# Side-chain substitutions in a minibinder against a PadR family regulator

The target was a PadR family transcriptional regulator from Thermoprotei, possibly a single domain of it.

Target sequence: MRRTWLRGGGLLGIAVLKELEKGPVHGYALMSRFEEVYGFRPSPGAIYPILKKLTEMGLVSVEERAEGGRGVKVYSLTDKGRRFLSERRKAVEKLEKFAARMKLAKEYGFTRLAAGLFWLFKNIDEIPPEKLEELSRDVKALCERIEKLRWVG

Starting binder sequence: MSEEEFLIMLFRDVFFAFPFVSFLISNDDDDDDDDDDDEENKRELIRFLAEEIRYQADNLERFLERQRRRQ

Computed backbone of the complex, before any changes:
């Protein structure tokens, strides 16, 4: 079976189908759900071609609804899409593994730390040297603790 | 939204796309796939990452243009 040129049939397509299994959504909400699950917000240029391909394969249906007086496209998983997803448990488990890792990273503050480090670098020349020395001690201690975990694992 | 808040959000979105792609590529050693399918799937994931970076660069450009027009 040739899967390589079907963008909807790869892992990205399966990630989208997994989110639609939770219920119908419009594309903007899908991007927000992806961010909640996988830690980053995909672009419209990445998501909408996938949605188009999944719709062409009959795995997703699209319906235009009037929400707030404007038409929006709402995407839903079809029965064929549910069957397609159930036949790809290895791919689903791989995505669930990553989602679980992201959930733990959020819970333990690692995503917040990443944002903080970016802010520190951006503003480093405006921080008093005494404060940088204090931060440096904490950062070095944290790095040492992480390195010890890598030795055990 | 302030410029600082925007830049932090943009960093987060680009930064976490890398581990997502890296993780999805790295588990192919369990090997239920054809070699041609694996290579094309890897190319597709890499292309996805490139598109995300390009999109965020365009997004930043539009944000800076809006800031200039408000001044």
């Amino acid at each position: 079976m040739r899967r390589t040129w079907l963008r909807g049939g790869g892992l990205l397509g399966i990630a989208v189908l997994k989110e639609l299994e939770k219920g119908p959504v419009h594309g903007y909400a899908l991007m927000s759900r992806f961010e909640e699950v996988y830690g980053f917000r995909p672009s419209p240029g990445a998501i909408y071609p996938i949605l188009k391909k999944l719709t062409e394969m009959g795995l997703v249906s699209v319906e235009e609804r009037a929400e707030g007086g404007r038409g929006v496209k709402v995407y839903s998983l079809t029965d064929k899409g549910r069957r397609f997803l159930s036949e790809r448990r290895k791919a689903v488990e791989k995505l669930e593994k990553f989602a679980a890792r992201m959930k733990l990273a959020k819970e333990y503050g690692f995503t917040r730390l990443a944002a903080g480090l970016f802010w520190l670098f951006k503003n480093i020349d405006e921080i008093p040297p005494e404060k940088l020395e204090e931060l440096s001690r904490d950062v070095k201690a944290l790095c040492e603790r992480i390195e010890k975990l890598r030795w055990v694992g | 939204m302030s410029e600082e808040e925007f830049l932090i959000m943009l960093f987060r979105d680009v930064f976490f796309a890398f581990p997502f792609v890296s993780f999805l590529i790295s588990n192919d050693d369990d090997d239920d796939d054809d070699d041609d399918d694996d290579e094309e799937n890897k190319r597709e994931l890499i292309r996805f990452l490139a598109e995300e970076i390009r999109y965020q660069a365009d997004n930043l450009e539009r944000f800076l243009e809006r800031q200039r027009r408000r001044q």

Every structure and binding outcome described here was predicted by computation, and none was measured.

## The binder's helices and connecting loop

With methionine in place of Phe11, proline in place of Glu44 and histidine in place of Phe48, the binder was predicted to bind worse than the starting design, which remained the baseline. Neither could be placed reliably on the target, so contacts offered no explanation. Proline lacks a backbone amide hydrogen and may have disturbed the second helix.

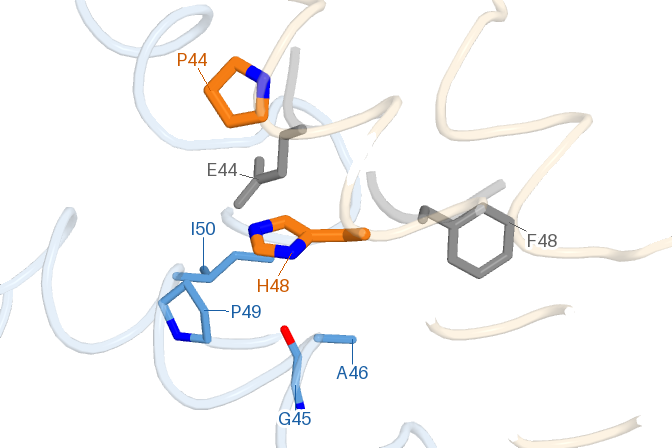
Histidine in place of Phe48 and proline in place of Glu44 near target Gly45, Ala46, Pro49 and Ile50, with the old binder overlaid on the new pose (old side chains gray, new orange, target blue). The close-ups each come from a single predicted structure, whose polar contacts are dashed; the discussion ignores those that don't recur across predictions.

The computed affinity of a mutant with glutamine in place of Asp13, leucine in place of Phe20 and isoleucine in place of Asn41 sank below the baseline. Its position on the target was uncertain, and the loss could not be assigned to any one substitution.

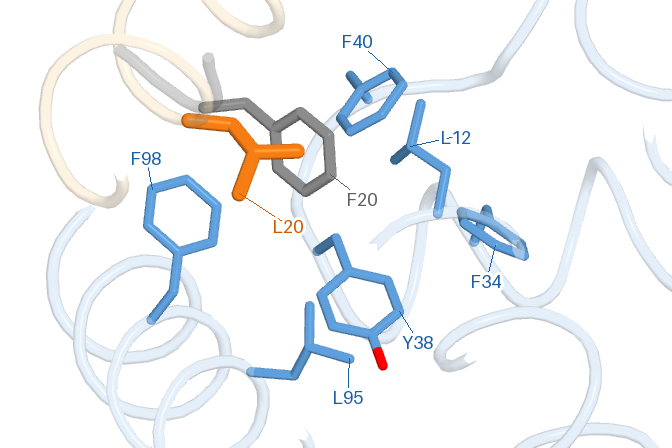
Leucine in place of Phe20, among target Leu12, Phe34, Tyr38, Phe40, Leu95 and Phe98.

Methionine in place of Asn41 and valine in place of Glu52 were together predicted to be neutral for binding, and were not kept. Both made the second helix more hydrophobic, but no defined binding mode emerged.

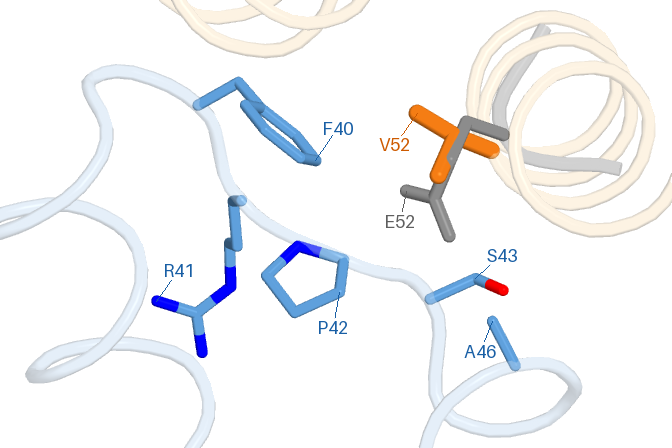
Valine in place of Glu52, near target Pro42, Ser43 and Ala46.

Modelled binding with leucine in place of Asp13, tyrosine in place of Glu44 and asparagine in place of Tyr55 was worse than that of the baseline. Each helix lost a negative charge, but the complex was too uncertain to show whether that mattered.

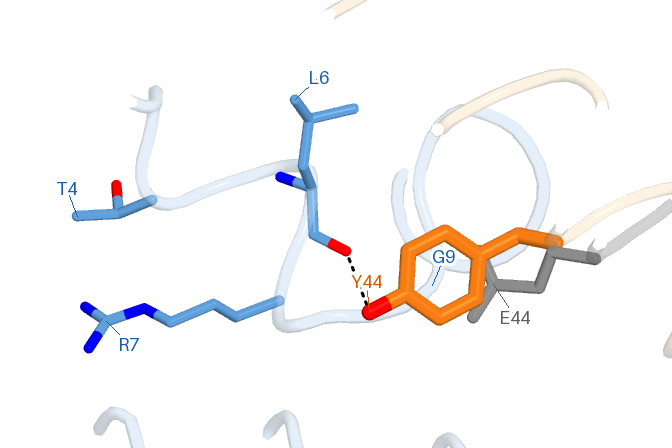
Tyrosine in place of Glu44, near target Thr4, Leu6, Arg7 and Gly9.

With proline in place of Leu7, methionine in place of Phe23 and tryptophan in place of Asp32 in the loop, expected affinity fell below the baseline. No dependable contacts were available, although a proline within the first helix was a plausible liability.

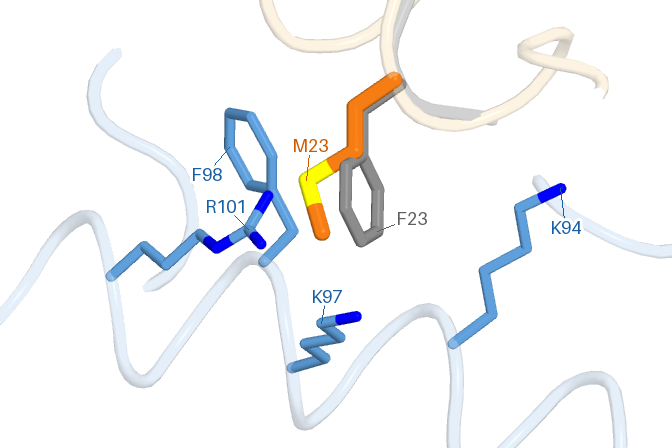
Methionine in place of Phe23, beside target Lys94, Lys97, Phe98 and Arg101.

Leucine in place of Phe16, combined with phenylalanine in place of Asn41, hindered predicted binding. The first helix gave up an aromatic ring and the second acquired one, while the binder's placement, and with it the cause, stayed unresolved.

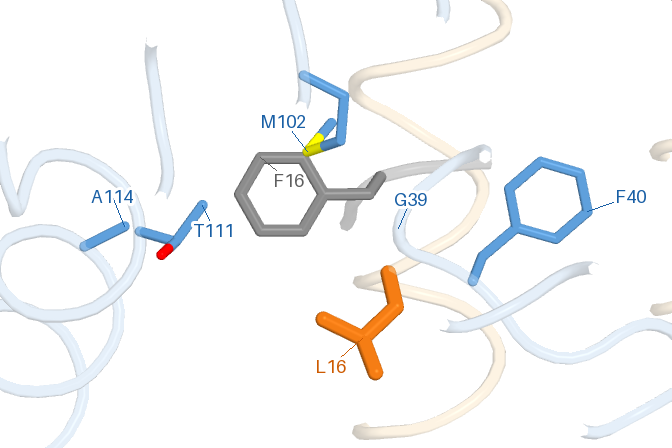
Leucine in place of Phe16, near target Gly39, Phe40, Met102 and Thr111.

Binding with alanine in place of Glu40 and methionine in place of Leu45 was computed to be on par with the baseline. From the second helix, Ala40 grazed target Leu6 and Met45 rested against target Leu12. These nonpolar pairings were chemically reasonable but brought no clear advantage, and the starting design was retained.

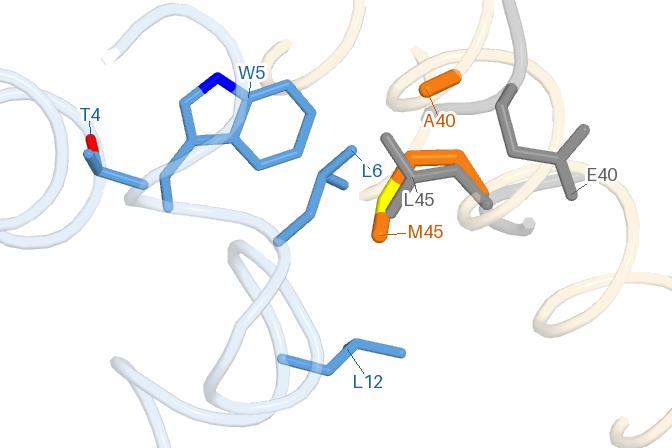
Alanine in place of Glu40 and methionine in place of Leu45, with target Thr4, Trp5, Leu6 and Leu12.

A mutant carrying isoleucine in place of Arg12, tyrosine in place of Asp13 and tyrosine in place of Leu24 had a lower predicted affinity than the baseline. All the substitutions lay in the first helix, and without a trustworthy model of the complex their effects could not be traced.

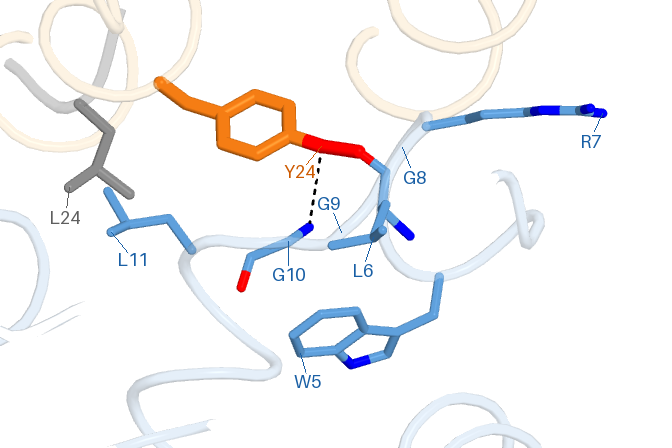
Tyrosine in place of Leu24, beside the target segment from Trp5 to Leu11.

Tryptophan in place of both Ile8 and Glu44 made little difference to modelled binding, and the pair was not adopted. A large aromatic side chain on each helix offered more surface to bury, yet the binder still had no settled orientation.

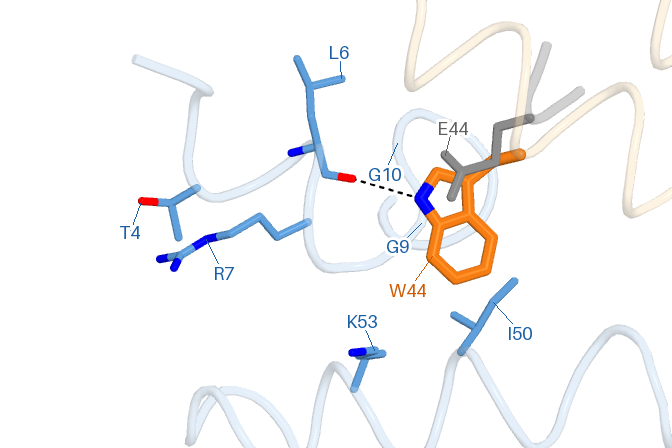
Tryptophan in place of Glu44, near target Leu6, Arg7, Ile50 and Lys53.

With valine in place of Glu3 and serine in place of Leu7, predicted binding was better than that of the baseline. The binder now took up a defined position, although neither new residue, near the start of the first helix, touched the target consistently. Their contacts therefore did not explain the gain, which may have been indirect. This mutant became the baseline.

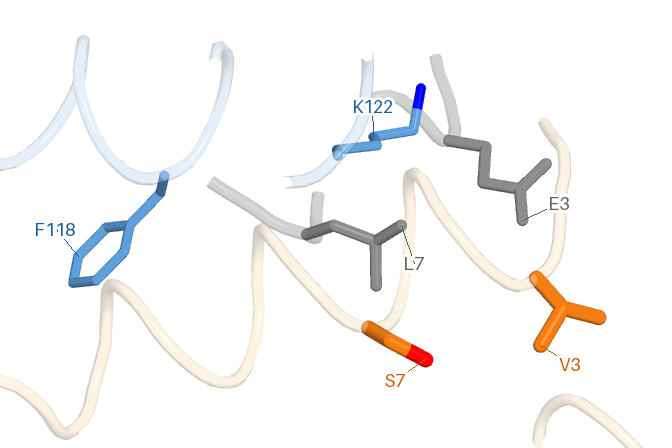
Serine in place of Leu7 and valine in place of Glu3, with target Phe118 and Lys122.

## The target surface around Phe40, Ser43 and Phe98

The expected affinity of a mutant with leucine in place of Phe20 and arginine in place of Glu44 dropped far below the baseline. Binder Phe20 had nestled among target Leu12, Phe34, Tyr38, Phe40, Leu95 and Phe98, while binder Glu44 had lain against target Trp5. The mutant could no longer be positioned reliably. Leucine may have filled this largely aromatic pocket less well, though the charge reversal at binder position 44 could also have contributed.

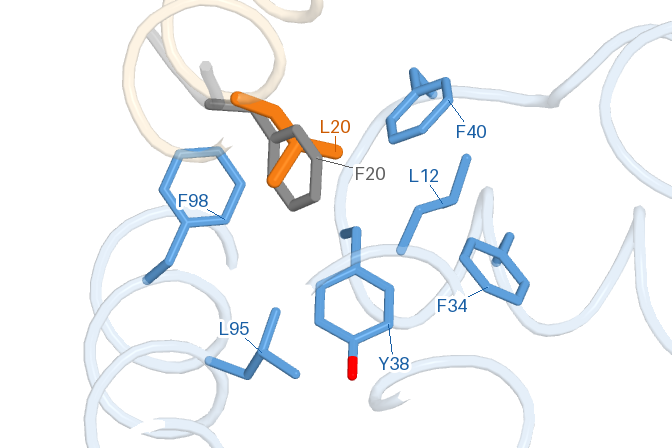
Leucine in place of Phe20, surrounded by target Leu12, Phe34, Tyr38, Phe40, Leu95 and Phe98.

Tyrosine in place of Asp36 and methionine in place of Asn41 together hindered computed binding. In the baseline's second helix, Asp36 had made no lasting contact and Asn41 had only brushed target Gly10 and Leu11. Such marginal contacts did not explain why the mutant lost its defined placement.

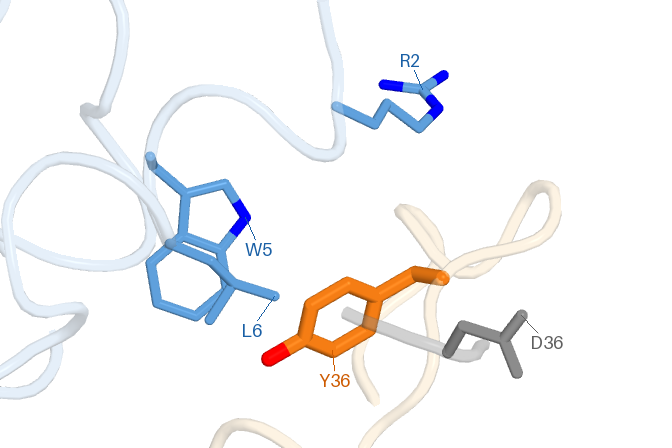
Tyrosine in place of Asp36, near target Arg2, Trp5 and Leu6.

Binding with glutamine in place of Glu51 and phenylalanine in place of Glu52 was predicted to be weaker than that of the baseline. Binder Glu51 had touched target Gly45, and binder Glu52 had lain against target Pro42 and Ser43, hydrogen bonding to the serine's backbone and side chain. Phenylalanine cannot form those bonds, which may partly explain why the mutant's binding mode became uncertain.

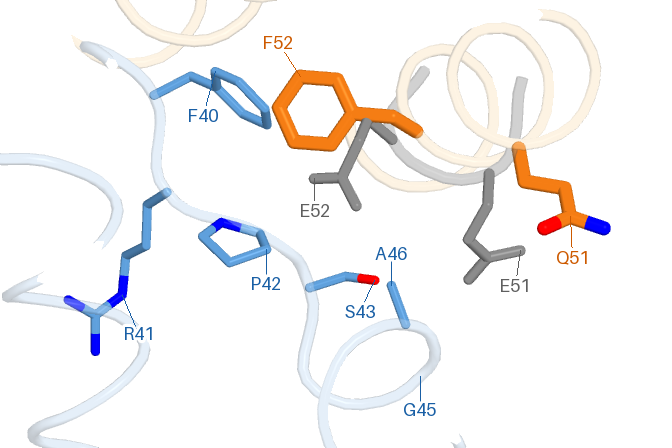
Phenylalanine in place of Glu52 and glutamine in place of Glu51, near target Pro42, Ser43 and Gly45.

With threonine in place of Ile8, leucine in place of Pro19 and aspartate in place of Glu51, modelled affinity rose above the baseline, and all three were carried forward. Binder position 8 shifted its packing from target Lys122 to Phe118. Leu19 pressed against target Phe98, which the proline had scarcely reached, and Asp51 exchanged the contact with target Gly45 for a salt bridge to target Arg7.

Elsewhere, binder Ser7 gained a hydrogen bond to target Lys122 and binder Glu44 met target Gly8, while binder Phe48 lost contact with target Pro42. Replacing the proline plausibly steadied the first helix as well as adding nonpolar contact, but its share of the gain was not isolated.

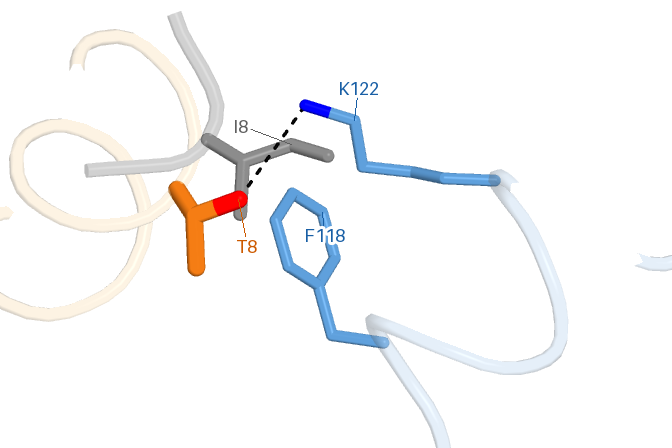
Threonine in place of Ile8, beside target Phe118 and Lys122.

Tyrosine in place of Leu19 and glutamine in place of Phe20 severely hindered predicted binding. Both original residues had leaned on target Phe98, with Phe20 occupying the wider hydrophobic pocket, and the mutant had no dependable placement. Burying a polar amide there was probably costly, although the bulkier tyrosine may also have fitted poorly.

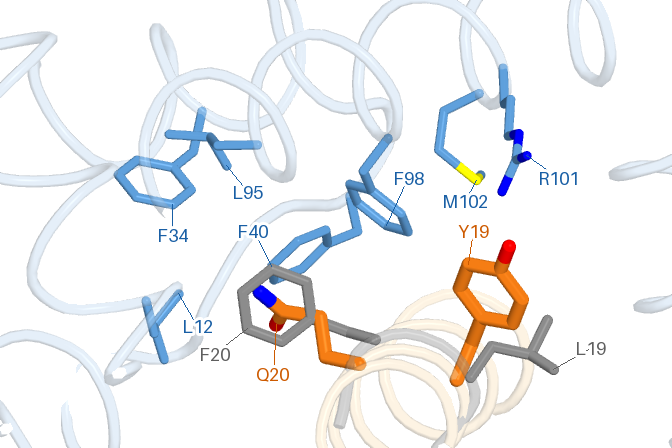
Glutamine in place of Phe20 and tyrosine in place of Leu19, with target Leu12, Phe34, Phe40, Leu95 and Phe98.

Computed binding with tyrosine in place of Leu24 and glutamate in place of Asp30 was worse than that of the baseline. At the end of the first helix, Leu24 had contacted target Leu11, Lys94 and Leu95, with a backbone hydrogen bond to the lysine. Tyrosine lost that bond and the Leu95 contact. Binder position 30, in the loop, made no steady contact in either form.

Binder Phe23 and Ser26 also parted from target Lys94, and binder Phe20 from target Phe34, while binder Phe20 and Leu45 gained contact with target Leu11. The pattern suggested that the larger ring had displaced the surrounding interface.

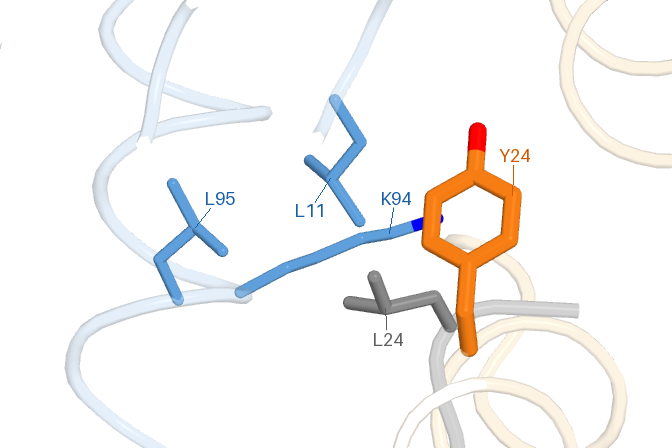
Tyrosine in place of Leu24, beside target Leu11, Lys94 and Leu95.

## The target surface around Glu35, Leu11 and Phe118

The predicted affinity of a mutant with aspartate in place of Glu4 and glutamine in place of Asp13 climbed above the baseline, and both substitutions were kept. Binder Asp13 had sat close to the like charge of target Glu35. Neutral Gln13 instead hydrogen bonded to that glutamate and to the backbone of target Arg41, and lay against target Phe40.

Binder Glu4 had contacted target Lys122 and hydrogen bonded to target Asn123, whereas the shorter Asp4 only skimmed them. Binder Arg12 also gained contact with target Ala115, and binder Glu44 left target Gly8. Relief of charge repulsion was a likely, though unisolated, explanation. Gln13 had appeared earlier in a less favorable mutant that also replaced Phe20 and Asn41, so it did not ensure a gain in every setting.

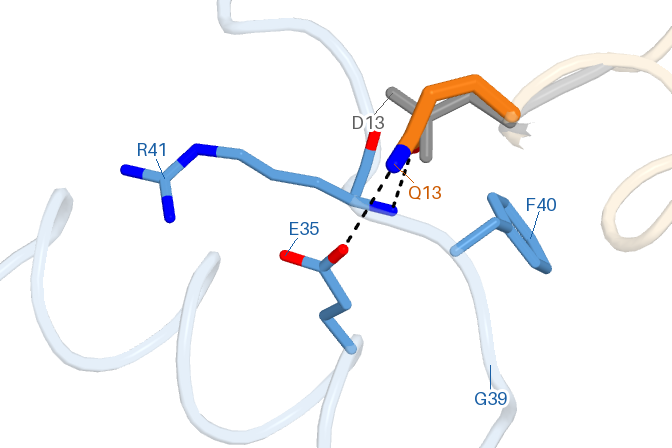
Glutamine in place of Asp13, with target Glu35, Gly39, Phe40 and Arg41.

Leucine in place of Arg12 and glutamate in place of Asn41 helped modelled binding and entered the baseline. Binder Arg12 had lain against target Ala115 and Phe118, whereas Leu12 covered target Ala114 and Ala115, a small nonpolar patch suited to an aliphatic side chain. Binder Asn41 had by then rested on target Trp5. Glu41 instead met target Gly10 and Leu11 and hydrogen bonded to the leucine's backbone, which the nonpolar side chains tried earlier at this position could not have done. A salt bridge also formed between binder Asp31 and target Lys90. Either substitution, or both, could have produced the gain.

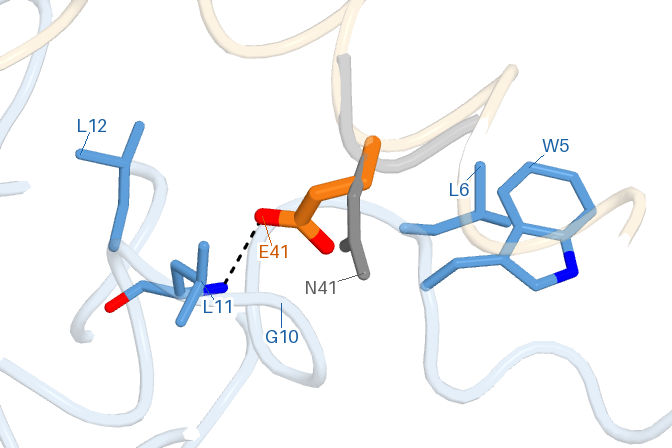
Glutamate in place of Asn41, near target Trp5, Gly10 and Leu11.

With valine in place of Phe11, tryptophan in place of Phe48 and leucine in place of Tyr55, binding was predicted to be far worse than that of the baseline. Val11 still touched target Phe118, and Trp48 kept the contacts with target Leu12, Phe40 and Ala46. Leu55 stayed on target Ser43 but exchanged target Pro44 for Gly45 and Ala46.

Although binder Leu12 gained contact with target Phe118, binder Thr8 lost it, and the hydrogen bonds from binder Thr8 and the Asp4 backbone to target Lys122 disappeared. The altered side-chain sizes may have loosened the start of the first helix from the target, but the contacts only partly explained so large a loss.

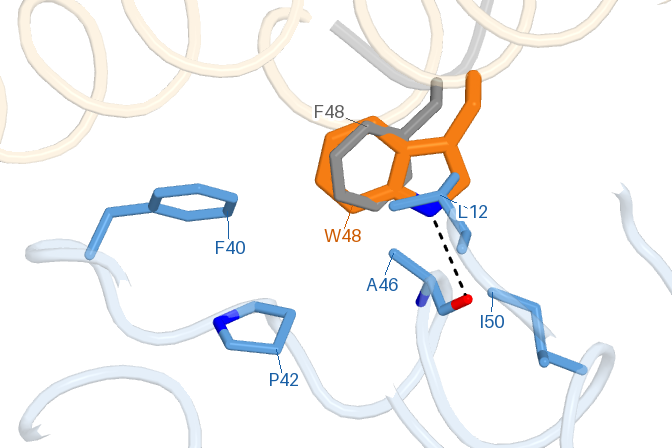
Tryptophan in place of Phe48, among target Leu12, Phe40, Pro42, Ala46 and Ile50.

## The interface as a whole

The best design carried Val3, Asp4, Ser7, Thr8, Leu12, Gln13, Leu19, Glu41 and Asp51. Its interface was modelled with confidence, and its predicted binding was far better than that of the starting design.

Best binder sequence: MSVDEFSTMLFLQVFFAFLFVSFLISNDDDDDDDDDDDEEEKRELIRFLADEIRYQADNLERFLERQRRRQ

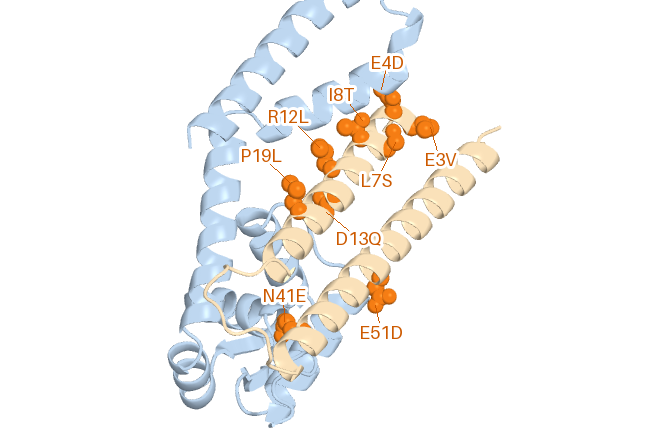
The whole final complex, with the target pale blue, the binder pale orange and side chains that differ from the start as orange spheres.

The predictions favored a hydrophobic face on the binder's first helix, with Phe20 in the pocket lined by target Leu12, Phe34, Tyr38, Phe40, Leu95 and Phe98. Binder Leu19 and Phe23 flanked it on target Phe98, and binder Leu24 reached target Leu11 and Leu95. Binder Phe11, Leu12, Phe15 and Phe16 extended this face along the target from Phe110 to Phe118. From the second helix, Leu45 and Phe48 covered target Leu12, and Tyr55 lay over target Ser43 and Pro44.

Around this core, the models preferred polar side chains with matching partners: binder Gln13 for target Glu35, binder Glu41 for the backbone of target Leu11, and binder Glu52 for target Ser43. Binder Asp4 and Asp31 ultimately formed salt bridges with target Lys122 and Lys90, respectively, and the small hydroxyl-bearing binder residues Ser7 and Thr8 hydrogen bonded to target Lys122.

The predictions disfavored a smaller or polar residue at binder position 20, tyrosine at 24, phenylalanine at 52, and the joint replacement of the aromatics at 11, 48 and 55. They also argued against helical prolines and an acid beside target Glu35. Because every mutant combined substitutions, each of these preferences remained an inference.